Nanobody substitutions against a frog CARD domain-containing protein

The target was a CARD domain-containing protein from the frog group Hyloidea, and the sequence used may be only one domain of it. The site combined a largely polar helical surface with a loop near the C-terminus that carries two adjacent phenylalanines.

Target sequence: MGNKARGELKGFRLQLVERCSEPLIKGLIDELIDEKILSDAEMETIIQGNALRADKCRLLIDIVIGKGDKSCNKLLQKIREKDPALSEDLGITDNPKNNNNSTLDLIGSSEPQSFFMA

Starting nanobody (VHH): QVQLQESGGGLVQPGGSLRLSCAASGDTSRITSVGWYRQAPGHQRELVAVKYADDSTVYTESVKGRFTISRDNARKMVYLQMNSLKPEDTAVYYCNANEDNDDDDDYYYEDYWGQGTQVTVSS

The predicted pose of the binder on its target:
């Protein structure tokens, strides 16, 4: 339940890496900094530590996936807002929850709440 | 407040190995990721490796296949195993922990940094 957006983002990852333009990537980073989802250090690594657009996109998505379902939902929302055409083409929508048959939901359902679990 | 202390840096020859350690103390209950960044003189700080609570990892491209991040939750330790070291890996390595602060519906983070440990790869 609380991992639906994370599963969706994982499912779109390959196509997003192939299709996200550099201006879209930079705009998403700006939005996520403003939302306090990304740190300045993470932004610097994505933008200045990677020469290739695909590597920037890959790292952005993987960082957001690691941060959890709320962050993934925000990223998907910002993609829909900033690039409606890409979103429509890939099927990134305000869609209702998928049922339990989706393989995209399998990984995220048991994630621990804190890094150092007691 | 969270405190981070790095150790394990030093001088090593090219092709050698080092293991960095990061000990976390204080209230770690909201930490959601721990990772390693590095900074060489005259360069910006860059991400090296981050591990998240779900055990997923992110590595910068130049270290993939050579560096491995791991953790010991009982001891509140995070490690960076660095193999096949190259002169370009020379830097101060910093442990970084991100804290997820969720007092409303908006996600935000705070982070903590160690003081750094020097790694020098030189023949």

None of these nanobodies was made or assayed, so every structure and binding effect here is a prediction. Residues are numbered sequentially along each chain, not by an antibody scheme.

In the starting model, CDR1 and nearby framework residues gathered around target F115 and F116. CDR2 lay against target D62, G66 and K67 and formed a salt bridge with target R6. CDR3 ran along target K36 to S39 and reached target K70, while another stretch of framework met target A41, T45 and Q48. Each design was compared with the best so far, called the reference, which at first was the starting nanobody.

1. V34I, in CDR1, left the ranking about where it was. Valine rested against target F115 and F116, and isoleucine, larger by one carbon, touched the same two rings. Elsewhere, binder Y107 lost its contact with target I37. The extra carbon seemed to fit without finding a new partner, and valine stayed.

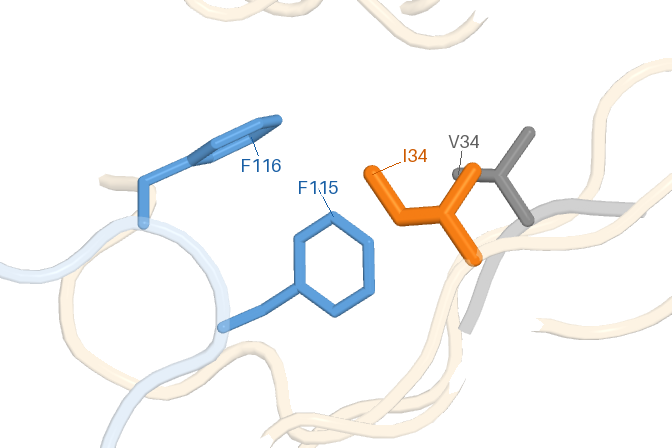
V34I beside target F115 and F116, with the old side chain in gray, the new one in orange and target residues in blue. In every panel, a dashed line is a polar contact in that particular model; a bond that most other predictions lack is treated as absent in the text.

2. Y52S, in CDR2, ranked lower than the reference. The tyrosine had lain against target G66 and K67, where glycine's lack of a side chain can let a ring approach the helix backbone. Serine is probably too small to cover that surface, although the variant could not be placed reliably enough to show this.

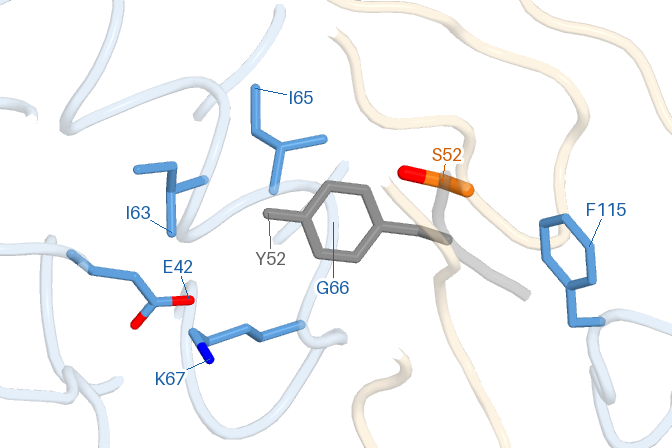
Y52S with target E42, I63, I65, G66, K67 and F115.

3. Y52N was predicted to weaken binding. Asparagine is longer than serine, but its polar amide is a poor stand-in for a ring lying on target G66 and K67. Its modelled position was uncertain, so lost nonpolar contact is only an inference. The reference kept its tyrosine.

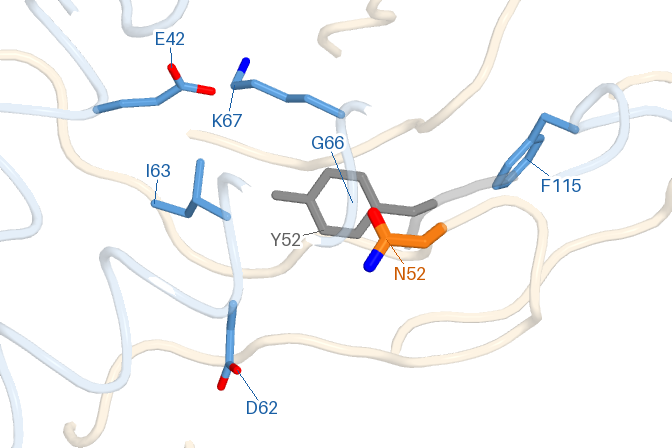
Y52N with target E42, D62, I63, G66, K67 and F115.

4. V34Y was disfavored by the calculation. Valine and isoleucine had both fitted against target F115 and F116, whereas the tyrosine variant gave no dependable binding geometry. A plausible reading is that the space beside those rings accepted a compact aliphatic group but not a bulky ring with a polar tip. Valine was retained.

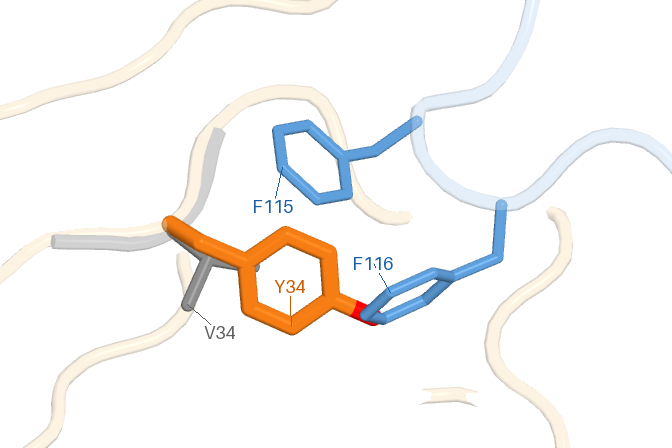
V34Y laid onto the earlier design's pose, next to target F115 and F116.

5. Y52M ranked about level with the reference and was not adopted. Methionine gave up the tyrosine's contacts with target G66 and K67 and only grazed target D62 and F115. Binder N73 gained contact with target M117, including a hydrogen bond to its backbone. Meanwhile, the hydrogen bonds to target Q48 and T45 disappeared, as did the salt bridge from binder D54 to target R6. These changes may have offset each other.

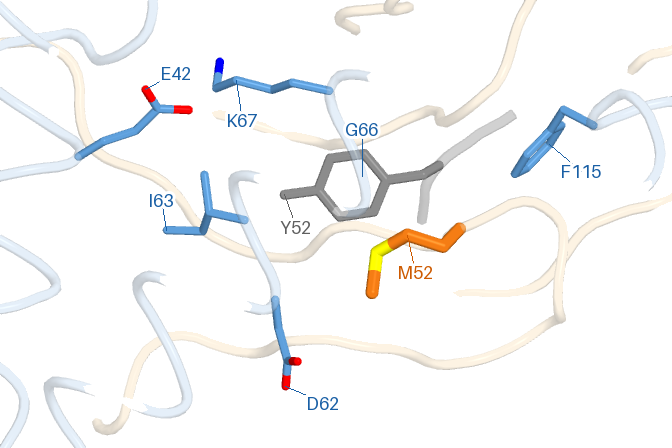
Y52M among target E42, D62, I63, G66, K67 and F115.

6. S29F, in CDR1, made no clear difference to predicted binding. Serine had hydrogen-bonded to target S114 through its backbone, which phenylalanine could in principle also do. The variant's placement was too uncertain to tell whether that bond survived, and serine stayed.

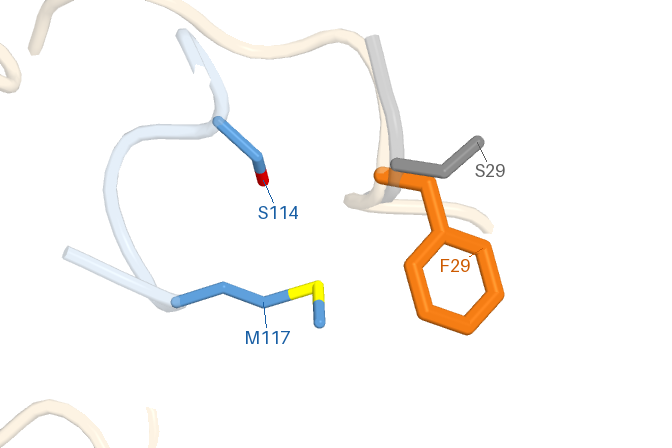
S29F near target S114 and M117.

7. With S29Q, the design was about as likely to bind as the reference, by the model. Glutamine made the same backbone hydrogen bond to target S114 and added no other contact. When a residue interacts through its main chain, changing the side chain often does little, as appeared to be the case here.

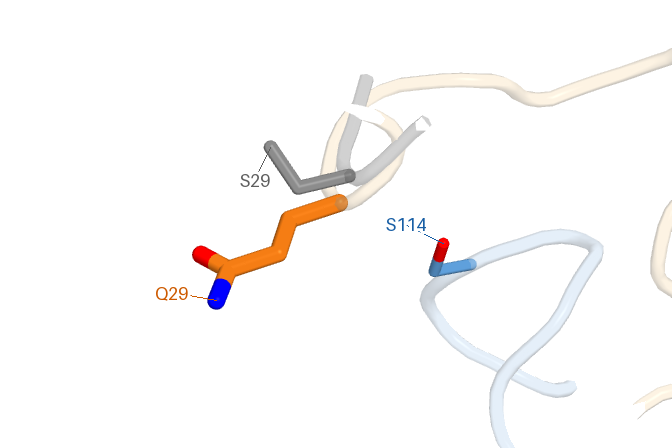
S29Q beside target S114.

8. Y107S, in CDR3, was neither favored nor disfavored. The tyrosine had leaned on target I37, and the serine's contacts could not be established. Since a whole ring was removed at no evident cost, that contact probably contributed little. The reference was unchanged.

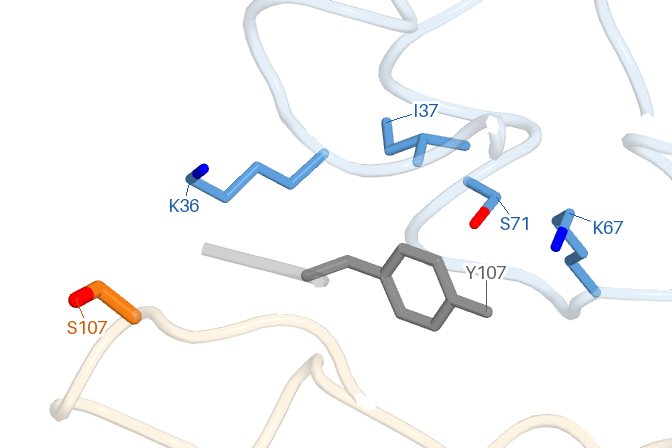
Y107S laid onto the earlier design's pose, with target K36, I37, K67 and S71.

9. D106A, in CDR3, brought neither a predicted gain nor a loss. The aspartate had sat near target E35, so alanine might have relieved repulsion between two negative charges. With no trustworthy geometry for the variant, the contacts did not explain why this failed to help. Aspartate remained.

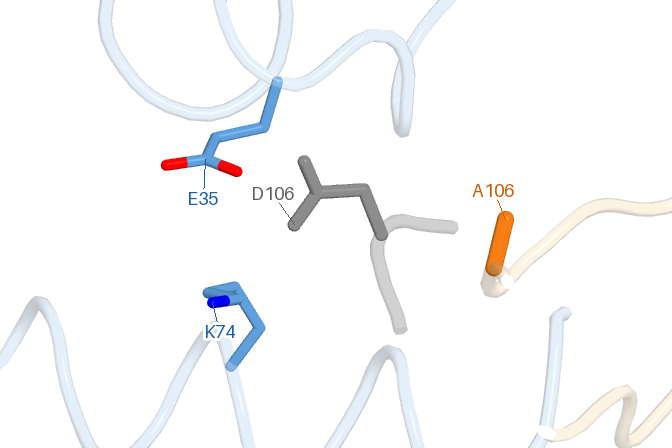
D106A with target E35 and K74.

10. Y52F ranked higher and became the reference. Phenylalanine kept the contact with target G66, though the one with target K67 dropped out, so the contacts alone did not explain the gain. The series suggested a preference for a large nonpolar group: serine and asparagine fell below tyrosine, methionine matched it, and the ring without its hydroxyl did best. That hydroxyl may have been costly to shield from water.

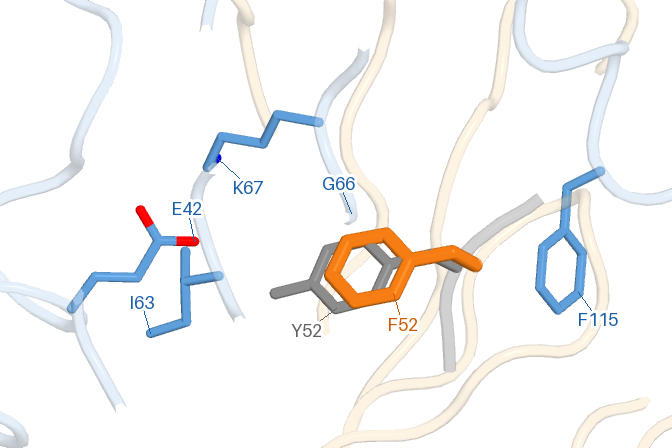
Y52F with target E42, I63, G66, K67 and F115.

11. Y107N, made on the design carrying Y52F, ranked about the same. In this reference, the tyrosine touched target K70 and hydrogen-bonded to target S71. Asparagine only brushed those residues and target E35 and I37, and binder R45 lost contact with target A41. Once again the tyrosine's interactions looked dispensable, but replacing it offered no advantage.

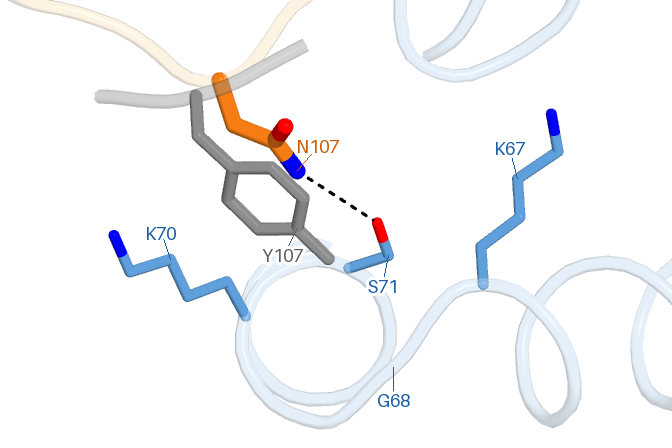
Y107N near target K67, G68, K70 and S71.

12. S56G, in CDR2, was neutral in the calculation and was not kept. Neither serine nor glycine made a consistent contact with the target. Glycine allows a loop more backbone conformations, but any such effect did not show in the ranking.

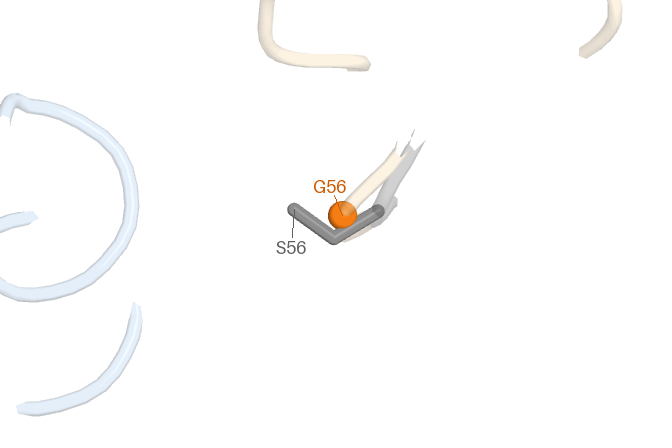
S56G, with no target residue close enough to be drawn.

13. S29D left predicted binding essentially unchanged. Aspartate preserved the backbone hydrogen bond to target S114, while binder R45 slipped off target A41. Aromatic, amide and acidic replacements had now all tied with serine, which supported a mainly backbone role for this position. The reference still carried only Y52F.

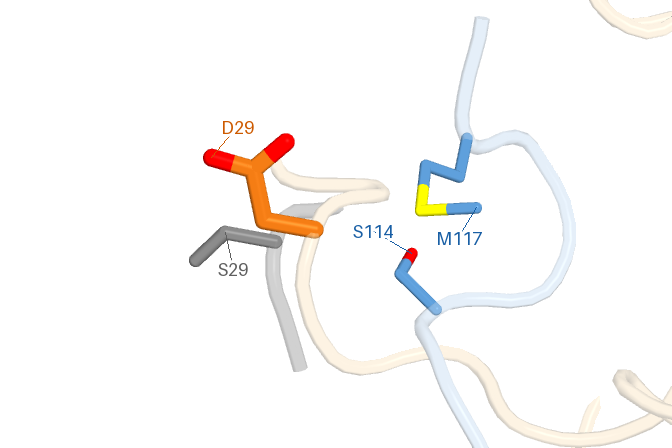
S29D beside target S114 and M117.

14. A53W, in CDR2, produced a large predicted gain and joined Y52F in the reference. Alanine had made only glancing contact with target Q113, S114 and F115, whereas tryptophan lay against target E111, P112 and Q113. A broad indole suits a proline ring and the aliphatic parts of polar side chains, so it probably covered loop surface that a methyl group could not reach.

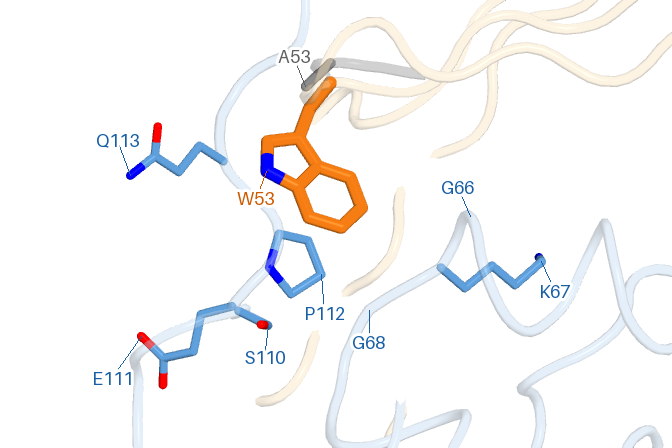
A53W with target G66 to G68 and S110 to Q113.

15. W53I made the design less likely to bind, by the model. Isoleucine contacted target Q113, S114 and F115, the residues alanine had skimmed, but lost target E111 and P112. Hydrophobicity alone therefore seemed insufficient, and the reach and flat face of tryptophan were the likelier source of its advantage. Tryptophan stayed.

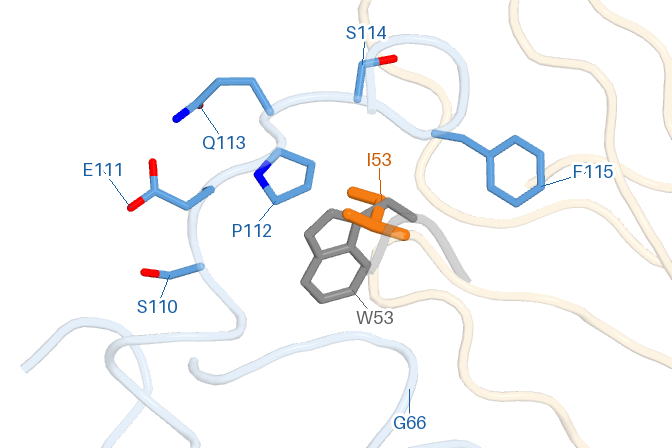
W53I with target G66 and S110 to F115.

16. S33F, in CDR1, was predicted to strengthen binding greatly and was carried forward. Serine had scarcely reached target F115, while phenylalanine settled against target K67. Lysine has a long hydrocarbon stem beneath its charge, which makes a reasonable partner for an aromatic ring. Binder Y109 also gained a hydrogen bond to target S71, so part of the benefit may have been indirect.

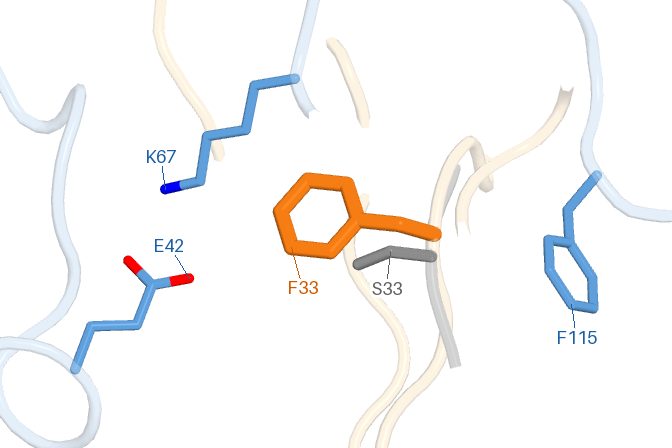
S33F among target E42, K67 and F115.

17. T28L, in CDR1, ranked far lower and was discarded. Leucine kept threonine's contact with target F116 and added a backbone hydrogen bond to target S114, but the nanobody moved on the target. Binder T32, F52 and Y109 picked up contacts with target G66, D62 and L38, respectively. However, binder F33 left target K67, and binder R45 lost both its contact with target A41 and its salt bridge to target E44. The larger side chain may have forced a rearrangement that cost more than it returned.

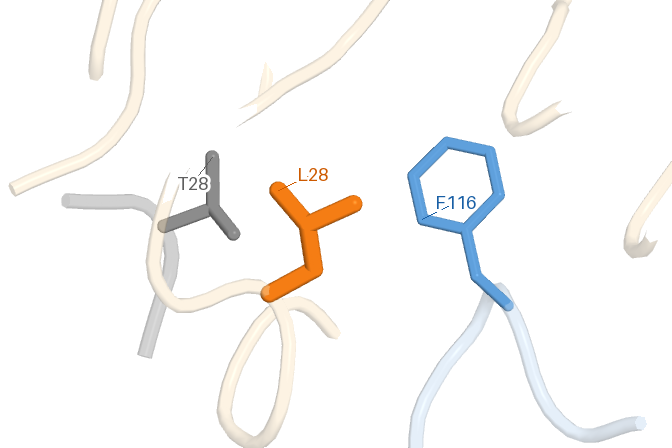
T28L beside target F116.

The best design overall combined S33F, Y52F and A53W. It ranked far higher than the starting nanobody, and its interface was predicted with confidence.

Final sequence: QVQLQESGGGLVQPGGSLRLSCAASGDTSRITFVGWYRQAPGHQRELVAVKFWDDSTVYTESVKGRFTISRDNARKMVYLQMNSLKPEDTAVYYCNANEDNDDDDDYYYEDYWGQGTQVTVSS

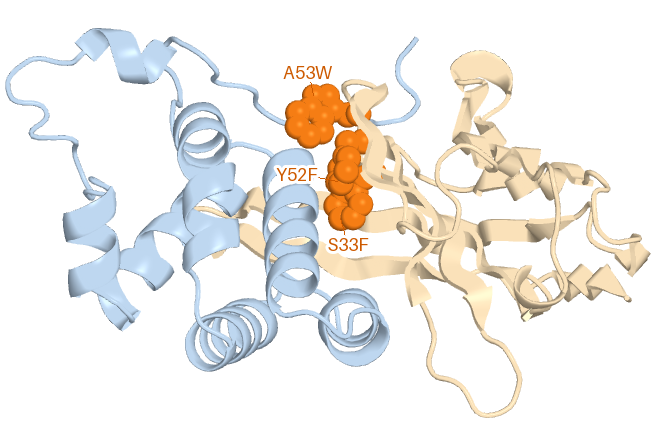
The whole final complex, with the target in pale blue, the binder in pale orange and the side chains changed by S33F, Y52F and A53W as orange spheres.

For this target, the predictions favored aromatic side chains where the surface around target G66 and K67 adjoined the C-terminal loop. In the final model, binder F33 met target K67, binder F52 covered target G66 and K67, and binder W53 bridged from target K67 and G68 to target S110 through Q113.

These additions built on contacts present from the start. Binder A24, T28, V34, K51, R71, N73, K76 and V78 enclosed target F115 and F116, while binder Y37, L47 and W113 covered target A41 and T45. Binder D54 and D102 supplied acidic partners for target R6 and K70, and binder Y109 paired its backbone with that of target K36. Most of these positions were never varied, so their importance is inferred from the structures alone.

The calculation was indifferent to the substitutions tried at binder positions 29, 56, 106 and 107. It disfavored small polar residues at binder position 52, isoleucine in place of tryptophan at 53, tyrosine at 34 and especially leucine at 28. What it favored was a binder with phenylalanine at 33 and 52, tryptophan at 53, and compact side chains facing the target's two phenylalanines: threonine at 28 and valine or isoleucine at 34.